# Designing a minibinder against a Burkholderiaceae colicin-like immunity protein

The target is a self-protective colicin-like immunity protein from Burkholderiaceae, or possibly one domain of it. The site is a mostly helical surface with adjoining loops, mixing acidic, aromatic and aliphatic side chains.

Target sequence: MKDSEIDYVLVKEKLLSVLDRYKDVLDGETLDSVEHFIAHDEYEMAYEGLFIELMKIHFNPSDIDMNVYLKIGEILNLDKESIFDSEFWVHLTEYVKGVYNV

Starting binder, 76 residues: MKLNIKIKKVDPERRKVYFEDDGKKLPVKLRPLPLFVKIYEDGSFDVDEEKLIEYIKELFGDDEKYYDYLFRRVNQ

Modelled complex:
């Protein structure tokens, strides 16, 4: 998908929604950094940083619509190339799959 | 600590910059990259490297706060 075809308004809305939902359990450094990346329109860094930290705190992916967030990750090309963790997409998809299989 | 950023490679089609900090090549996708990169009809491009480096420093913060956040979290 070309960058000009991506609905970044929707991407921003969805990232802010999950950030707000978990604001009381994510640490302040994570909140500040993810908000900073969103404010600079760097949604790939915001997405990956947010979900790495959500997995570390053992969030329940059934509490949000992970089908939507996985689609956003694919739109951002994080299923093919990540920024921080070279295995990010594998870790995220296995995390979501493992919870559903329990 | 001050970032000593060197740009190693720019990929304008993917909006990605590879920079080097302390000998490591670190890929970052930058959405405003077209502000610093001019692409010509033959596929060649020019980069305003000074402005691009300044943007990367702004993105990571004056005291490198967001740079340290990124690499501490990933490397733990």
């Amino acid at each position: 998908m070309k960058d000009s075809e991506i609905d970044y308004v929707l991407v921003k809305e969805k990232l802010l929604s999950v950030l707000d939902r978990y604001k009381d359990v994510l640490d302040g450094e994570t909140l500040d950094s993810v908000e900073h990346f969103i404010a600079h329109d760097e949604y790939e860094m915001a997405y990956e940083g947010l979900f790495i930290e959500l997995m570390k705190i053992h969030f329940n992916p059934s509490d949000i619509d992970m089908n939507v967030y996985l689609k956003i990750g694919e739109i951002l090309n994080l299923d093919k190339e990540s920024i921080f963790d070279s295995e990010f997409w594998v870790h995220l998809t296995e995390y979501v799959k493992g919870v559903y299989n329990v | 600590m001050k970032l000593n950023i060197k740009i190693k490679k720019v990929d304008p089609e993917r909006r990605k910059v590879y920079f080097e900090d302390d000998g490591k090549k670190l890929p970052v996708k930058l959405r405003p990259l077209p502000l610093f990169v001019k692409i010509y009809e033959d596929g060649s491009f020019d980069v305003d490297e000074e402005k691009l480096i300044e943007y990367i420093k702004e993105l990571f913060g004056d005291d490198e706060k967001y740079y340290d956040y990124l690499f501490r979290r990933v490397n733990q």

All structures here are computed, and every verdict on binding comes from a prediction of the interface rather than an experiment. Substitutions are always in the binder, and each variant is compared with the template, meaning the best design so far.

## Variant 1

R15Y with K29V comes out far behind in the prediction. In the starting design, these strand residues form salt bridges, R15 with target D3 and K29 with target E44. Neither replacement is charged, and the variant cannot be placed reliably on the target. Lost charge pairing is a plausible cause, though either substitution could be responsible.

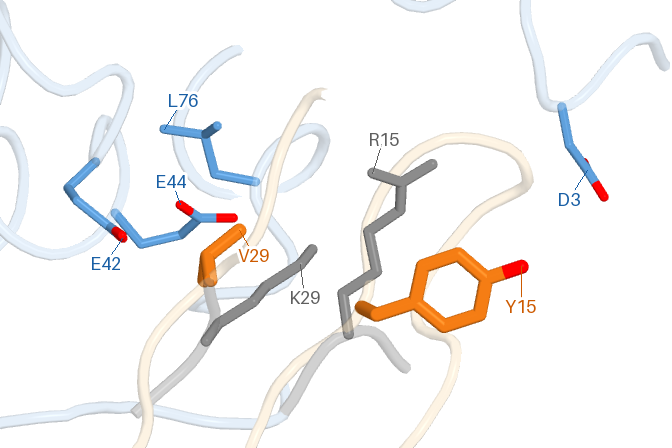
R15Y and K29V near target D3 and E44, with old side chains gray, new ones orange and target residues blue. Dashes in these pictures mark polar contacts in a single prediction; the discussion ignores those that don't recur across predictions.

## Variant 2

With E58D and D63N, predicted binding is stronger. In helix 1, E58 only grazes target H36 and H40, whereas the shorter D58 hydrogen-bonds to H40 and, through its backbone, to H36. Loop residue 63, previously without a steady partner, now hydrogen-bonds to target S33. The pose also shifts, so these bonds may be only part of the explanation. This variant becomes the template.

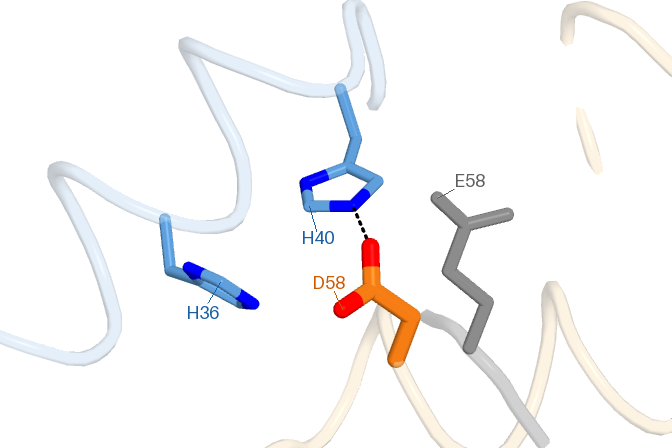
E58D beside target H36 and H40.

## Variant 3

Y55D, L70V and R73A together give a much poorer predicted binder, with no dependable pose. In the template, Y55 hydrogen-bonds to target E42 and the H40 backbone, R73 to target S82 and the I83 backbone, and L70 brushes target I83 and F84. The smaller replacements probably weaken both regions, and D55 may also be repelled by target E42.

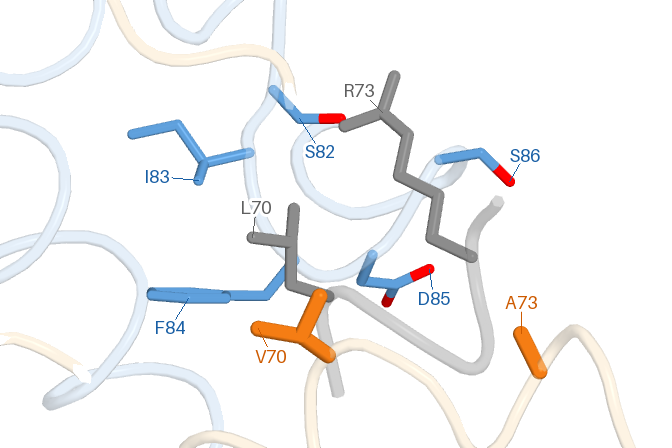
L70V and R73A near target S82 to S86, with the variant laid onto the earlier pose.

## Variant 4

P32Q plus E64K comes out ahead in the prediction and becomes the template. Loop residue P32 hardly reaches target E42, while Q32 rests against target D41 and E42 and makes a backbone hydrogen bond to E42. Unlike proline, glutamine has a backbone NH to donate. In helix 2, K64 gains a backbone bond to target E29, and its charge may better suit this acidic surface.

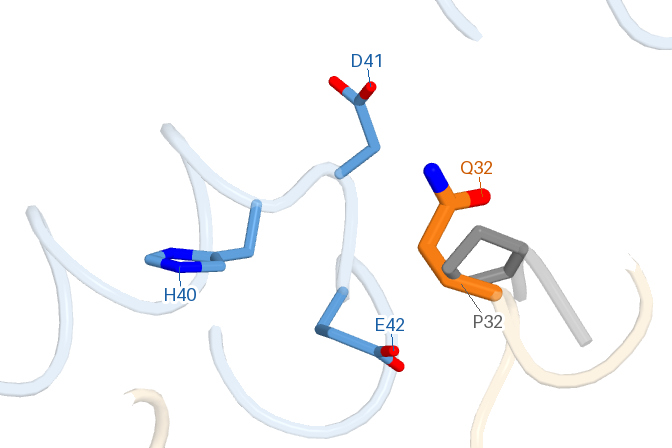
P32Q beside target H40, D41 and E42.

## Variant 5

Predicted binding is far weaker with L30N and R31N. L30, on strand 3, makes little contact, but loop residue R31 packs against target Y8 and Y43, hydrogen-bonds to Y8, forms a salt bridge with target E44 and binds target E42 through its backbone. Neither asparagine holds a steady contact, and the pose shifts. Losing R31's reach seems the likelier problem.

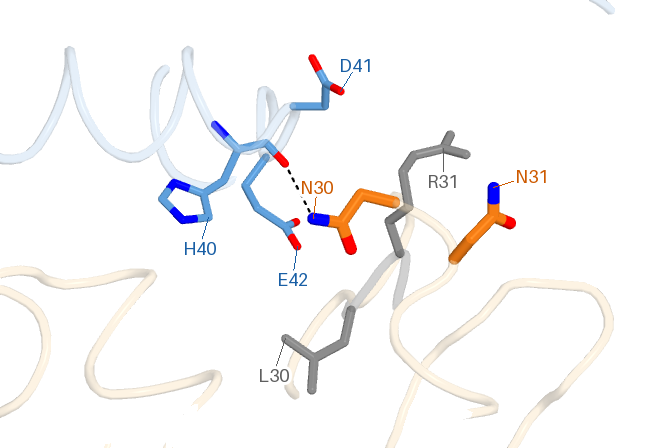
L30N and R31N near target H40, D41 and E42, with the old binder laid onto the new pose.

## Variant 6

The variant carrying R31H and F60M is expected to be a much weaker binder. H31 retains only the packing against target Y8. At the end of helix 1, F60 sits against target F37 and M45, while the more flexible M60 finds no lasting partner. The binder docks differently, perhaps because two anchors are disturbed together.

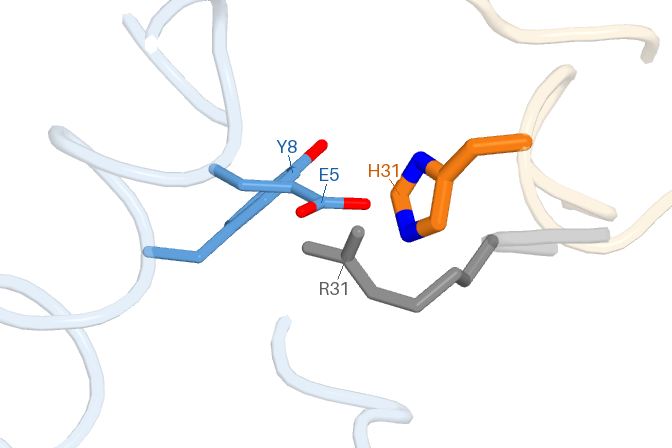
R31H near target E5 and Y8, with the old binder laid onto the new pose.

## Variant 7

Y66N, L70W and Q76F come out behind in the prediction. In helix 2, Y66 lies against target S33, F37, G49 and F84, but N66 merely skims S33. W70 takes over that surface, while F76 loses the terminal glutamine's hydrogen bond to target S86. Covering the patch from another position apparently does not make up for the losses.

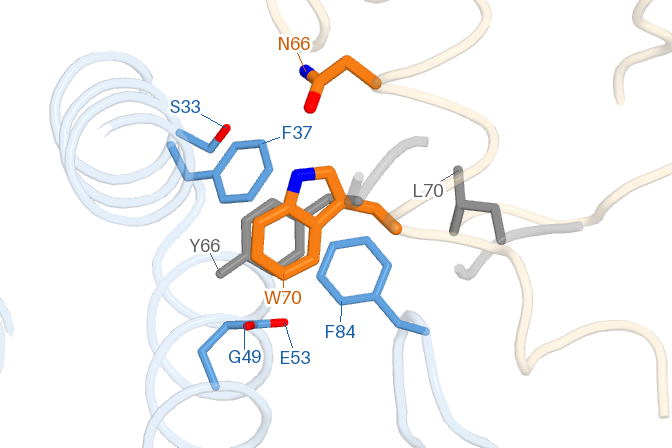
Y66N and L70W near target S33, F37, G49, E53 and F84, with the old binder laid onto the new pose.

## Variant 8

L30F with Q76R leaves predicted binding about level. F30 leans on target E42 and M45, which leucine hardly reaches, while R76 gives up the bond to target S86. These changes may cancel, or both may be minor. The template stays.

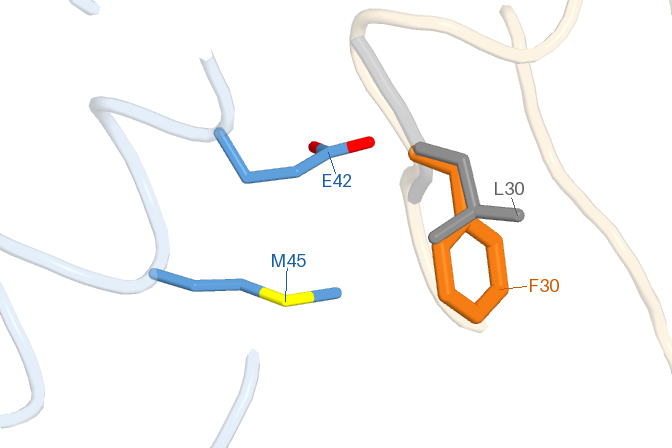
L30F beside target E42 and M45.

## Variant 9

R31F, Q32N and Y66F roughly tie with the template in the prediction and are not kept. F31 loses the salt bridge to target E44 but still packs on target Y8 and Y43, and both F31 and N32 keep their backbone bonds to target E42. F66 trades a hydrogen bond to the target G49 backbone for contact with target E53. Position 31 can apparently manage without a charge here.

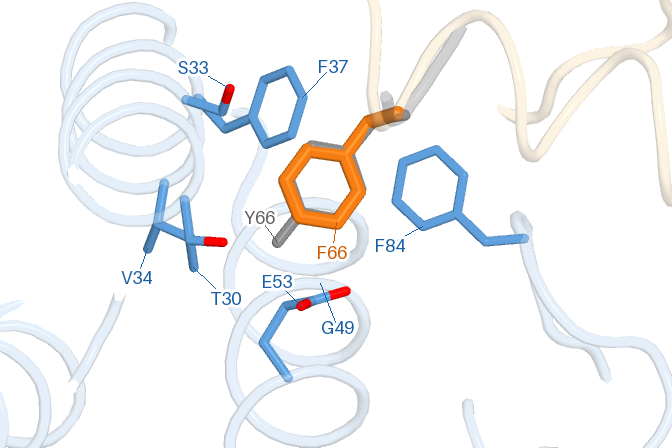
Y66F among target S33, F37, G49, E53 and F84.

## Variant 10

Combining R31K and R73W gives a poorer predicted binder. K31 keeps its backbone bond to target E42 but loses the side-chain bonds to target Y8 and E44. In helix 2, W73 exchanges arginine's bonds to target S82 for contacts with target F84 and D85. Since variant 9 tolerates losing those same bonds at 31, R73W may be the costlier substitution.

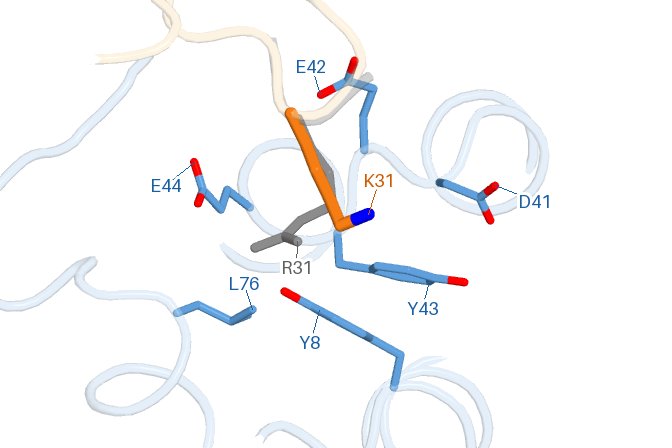
R31K near target Y8, E42, Y43 and E44.

## Variant 11

D58N and L59R fall far behind in the prediction. N58 loses the bonds to target H36 and H40. L59 nestles among target F37, H40, E42 and M45, whereas R59 offers only a salt bridge to E42, and the pose shifts. A charged side chain is probably a poor fit for this partly hydrophobic spot.

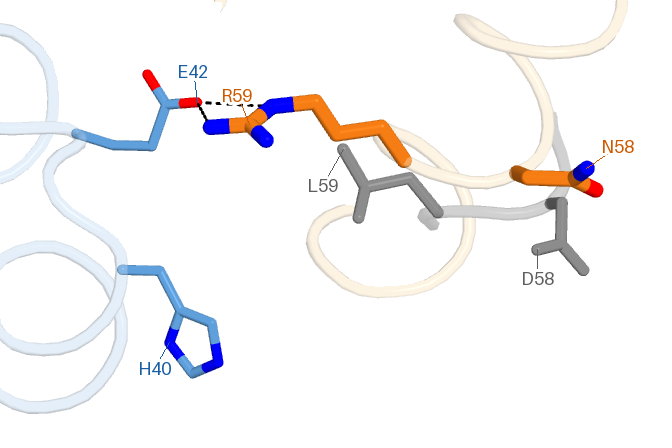
D58N and L59R near target H40 and E42, with the old binder laid onto the new pose.

## Variant 12

With P27E, G61S and Y66F, predicted binding is much stronger, and all three enter the template. F66 covers target S33, F37, G49, E53 and F84 without tyrosine's hydrogen bond. Positions 27, on strand 3, and 61, in a loop, have no steady target contact before or after. Y66F also appears in the level variant 9, so the contacts do not explain this gain. An effect on the binder's own shape is possible.

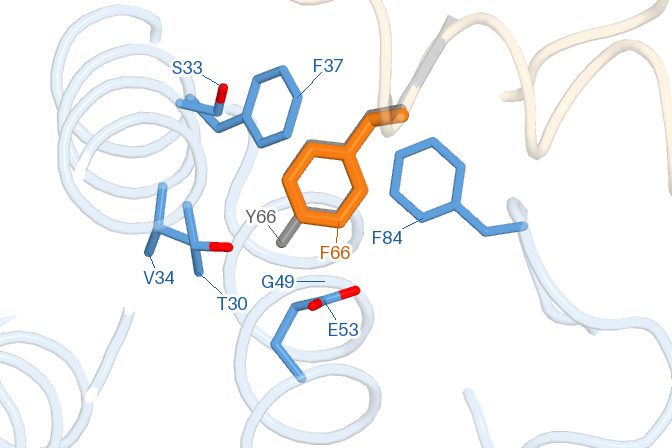
Y66F against target S33, F37, G49, E53 and F84.

## Variant 13

R31W and N63H make little difference to predicted binding, so the template stands. W31 keeps the packing on target Y8 and the backbone bond to target E42, and H63 still hydrogen-bonds to target S33. As with F31, a large aromatic side chain seems able to stand in for arginine.

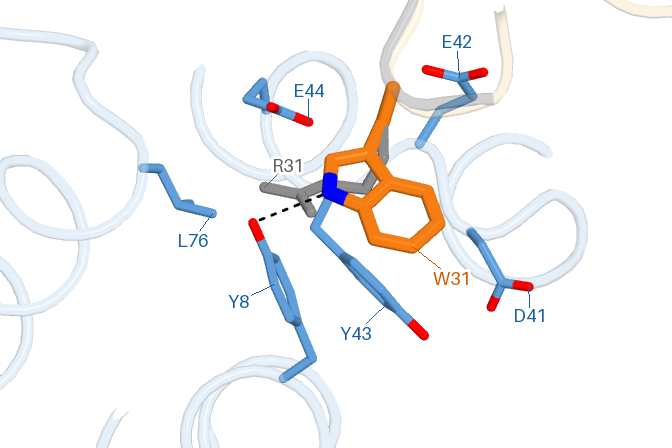
R31W near target Y8, E42 and E44.

## Variant 14

D58Q with Y69K is an equally good predicted binder and is not adopted. Q58 keeps the backbone bond to target H36 and packs on target H40 instead of bonding to it. In helix 2, Y69 hydrogen-bonds to target E53 and K56. K69 forms a salt bridge with E53 but sits near the positive K56, so attraction and repulsion may offset each other.

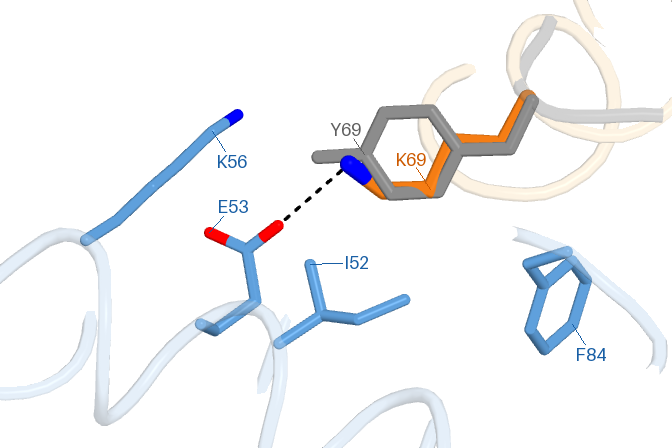
Y69K near target I52, E53, K56 and F84.

## Variant 15

Predicted binding is essentially unchanged by K29I and F66M, which are not carried forward. I29 swaps a salt bridge with target E81 for packing on target E81 and I83. M66 covers most of phenylalanine's patch, including target F37 and F84, suggesting that hydrophobic bulk matters more there than a ring.

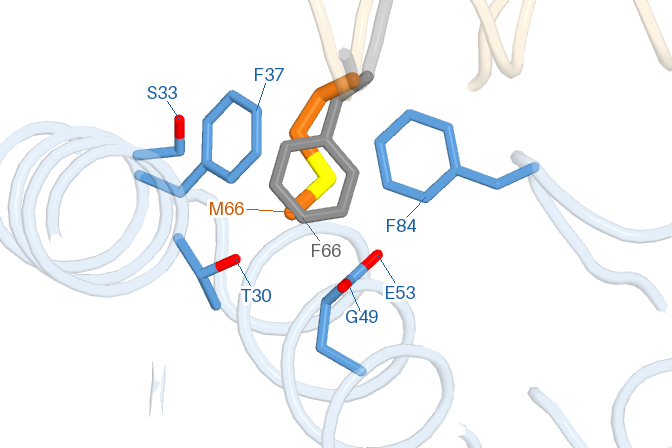
F66M among target S33, F37, G49, E53 and F84.

## Variant 16

L30I, F60N and K65R yield a far poorer predicted binder. I30 touches target M45, and R65 in helix 2 preserves lysine's salt bridges to target D27 and E53. N60, however, loses F60's packing against target F37, M45 and F84. That is the likeliest cause, consistent with variant 6, although neither variant changes F60 alone.

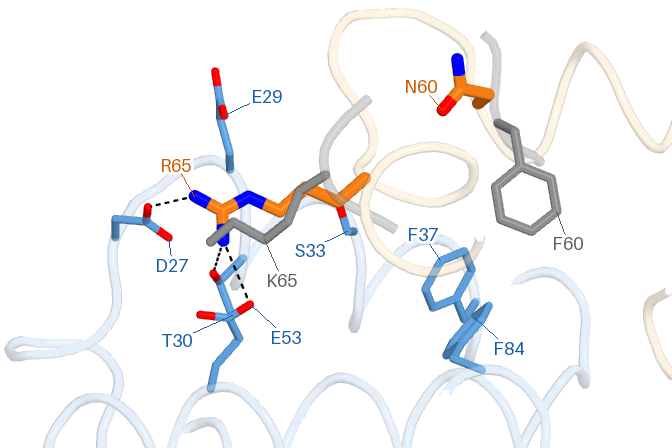
F60N and K65R near target D27, E29, F37, E53 and F84.

## Variant 17

Q32K plus D58E comes out even in the prediction, leaving the template in place. K32 turns toward target H40 but keeps the backbone bond to target E42. E58 now makes the same hydrogen bonds as D58, so aspartate's shorter length is apparently unnecessary in this pose.

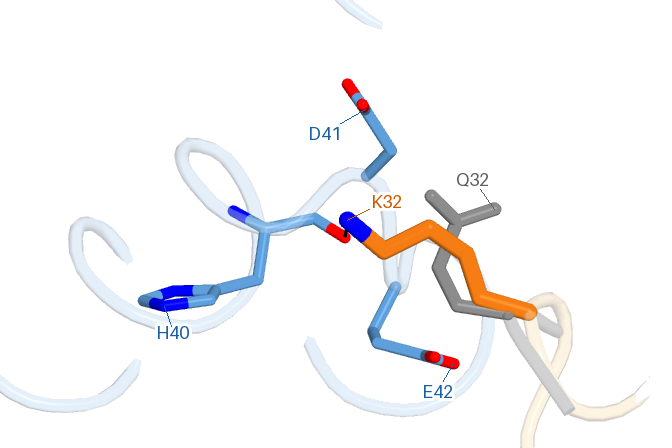
Q32K beside target H40, D41 and E42.

## Variant 18

With L30R and R73S, the design is expected to be a much weaker binder. R30 gains a salt bridge to target E42, but S73 only brushes the target loop where R73 bonds to S82 and the I83 backbone and packs on F84 and S86. Losing that grip is the probable cause, though arginine at 30 could also disturb the binder's fold.

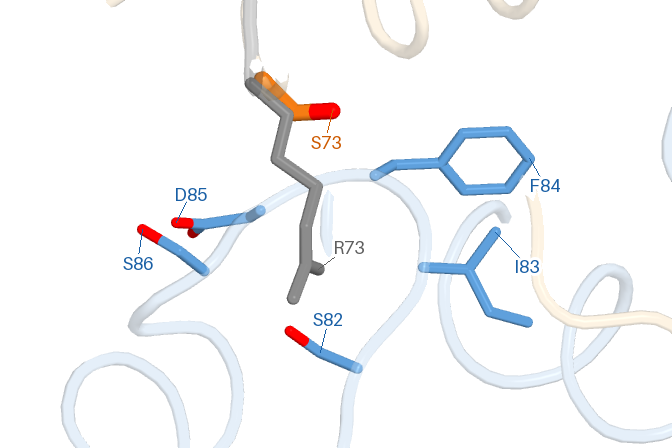
R73S near target S82 to S86.

## What this target wants

The best design is variant 12, a far better predicted binder than the start. It carries P27E, P32Q, E58D, G61S, D63N, E64K and Y66F.

Final sequence: MKLNIKIKKVDPERRKVYFEDDGKKLEVKLRQLPLFVKIYEDGSFDVDEEKLIEYIKDLFSDNKKFYDYLFRRVNQ

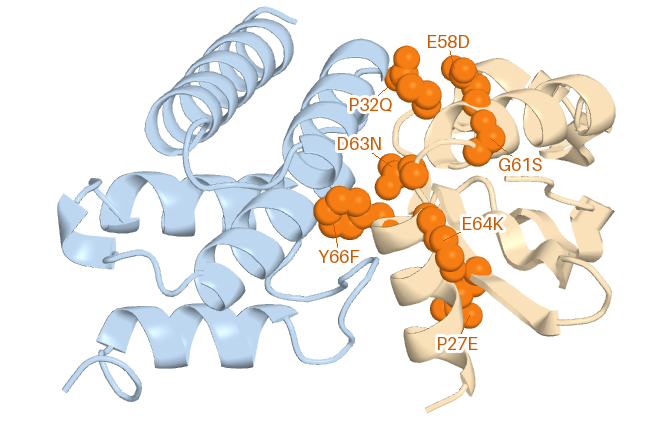
The final complex, with the target pale blue, the binder pale orange and side chains that differ from the start as orange spheres.

The predictions favor a hydrophobic center over target F37, M45 and F84, supplied by binder L59, F60 and a bulky residue at 66, either phenylalanine, tyrosine or methionine. On one flank, they favor arginine or a large aromatic at binder position 31 against target Y8, with backbone bonds from 31 and 32 to target E42. On the other, they favor binder R73 along the target's S82 to S86 loop.

Polar contacts complete the modelled interface. Binder Y55 and D58 engage target H40, N63 bonds to target S33, and basic binder residues pair with target D27, E53 and E81. Positions 32, 58 and 63 accept several polar side chains.

The predictions disfavor variants that put polar residues at 59, 60 or 66, asparagine, histidine or lysine at 31, or alanine, serine or tryptophan at 73. Every variant combines substitutions, so these individual preferences remain inferences.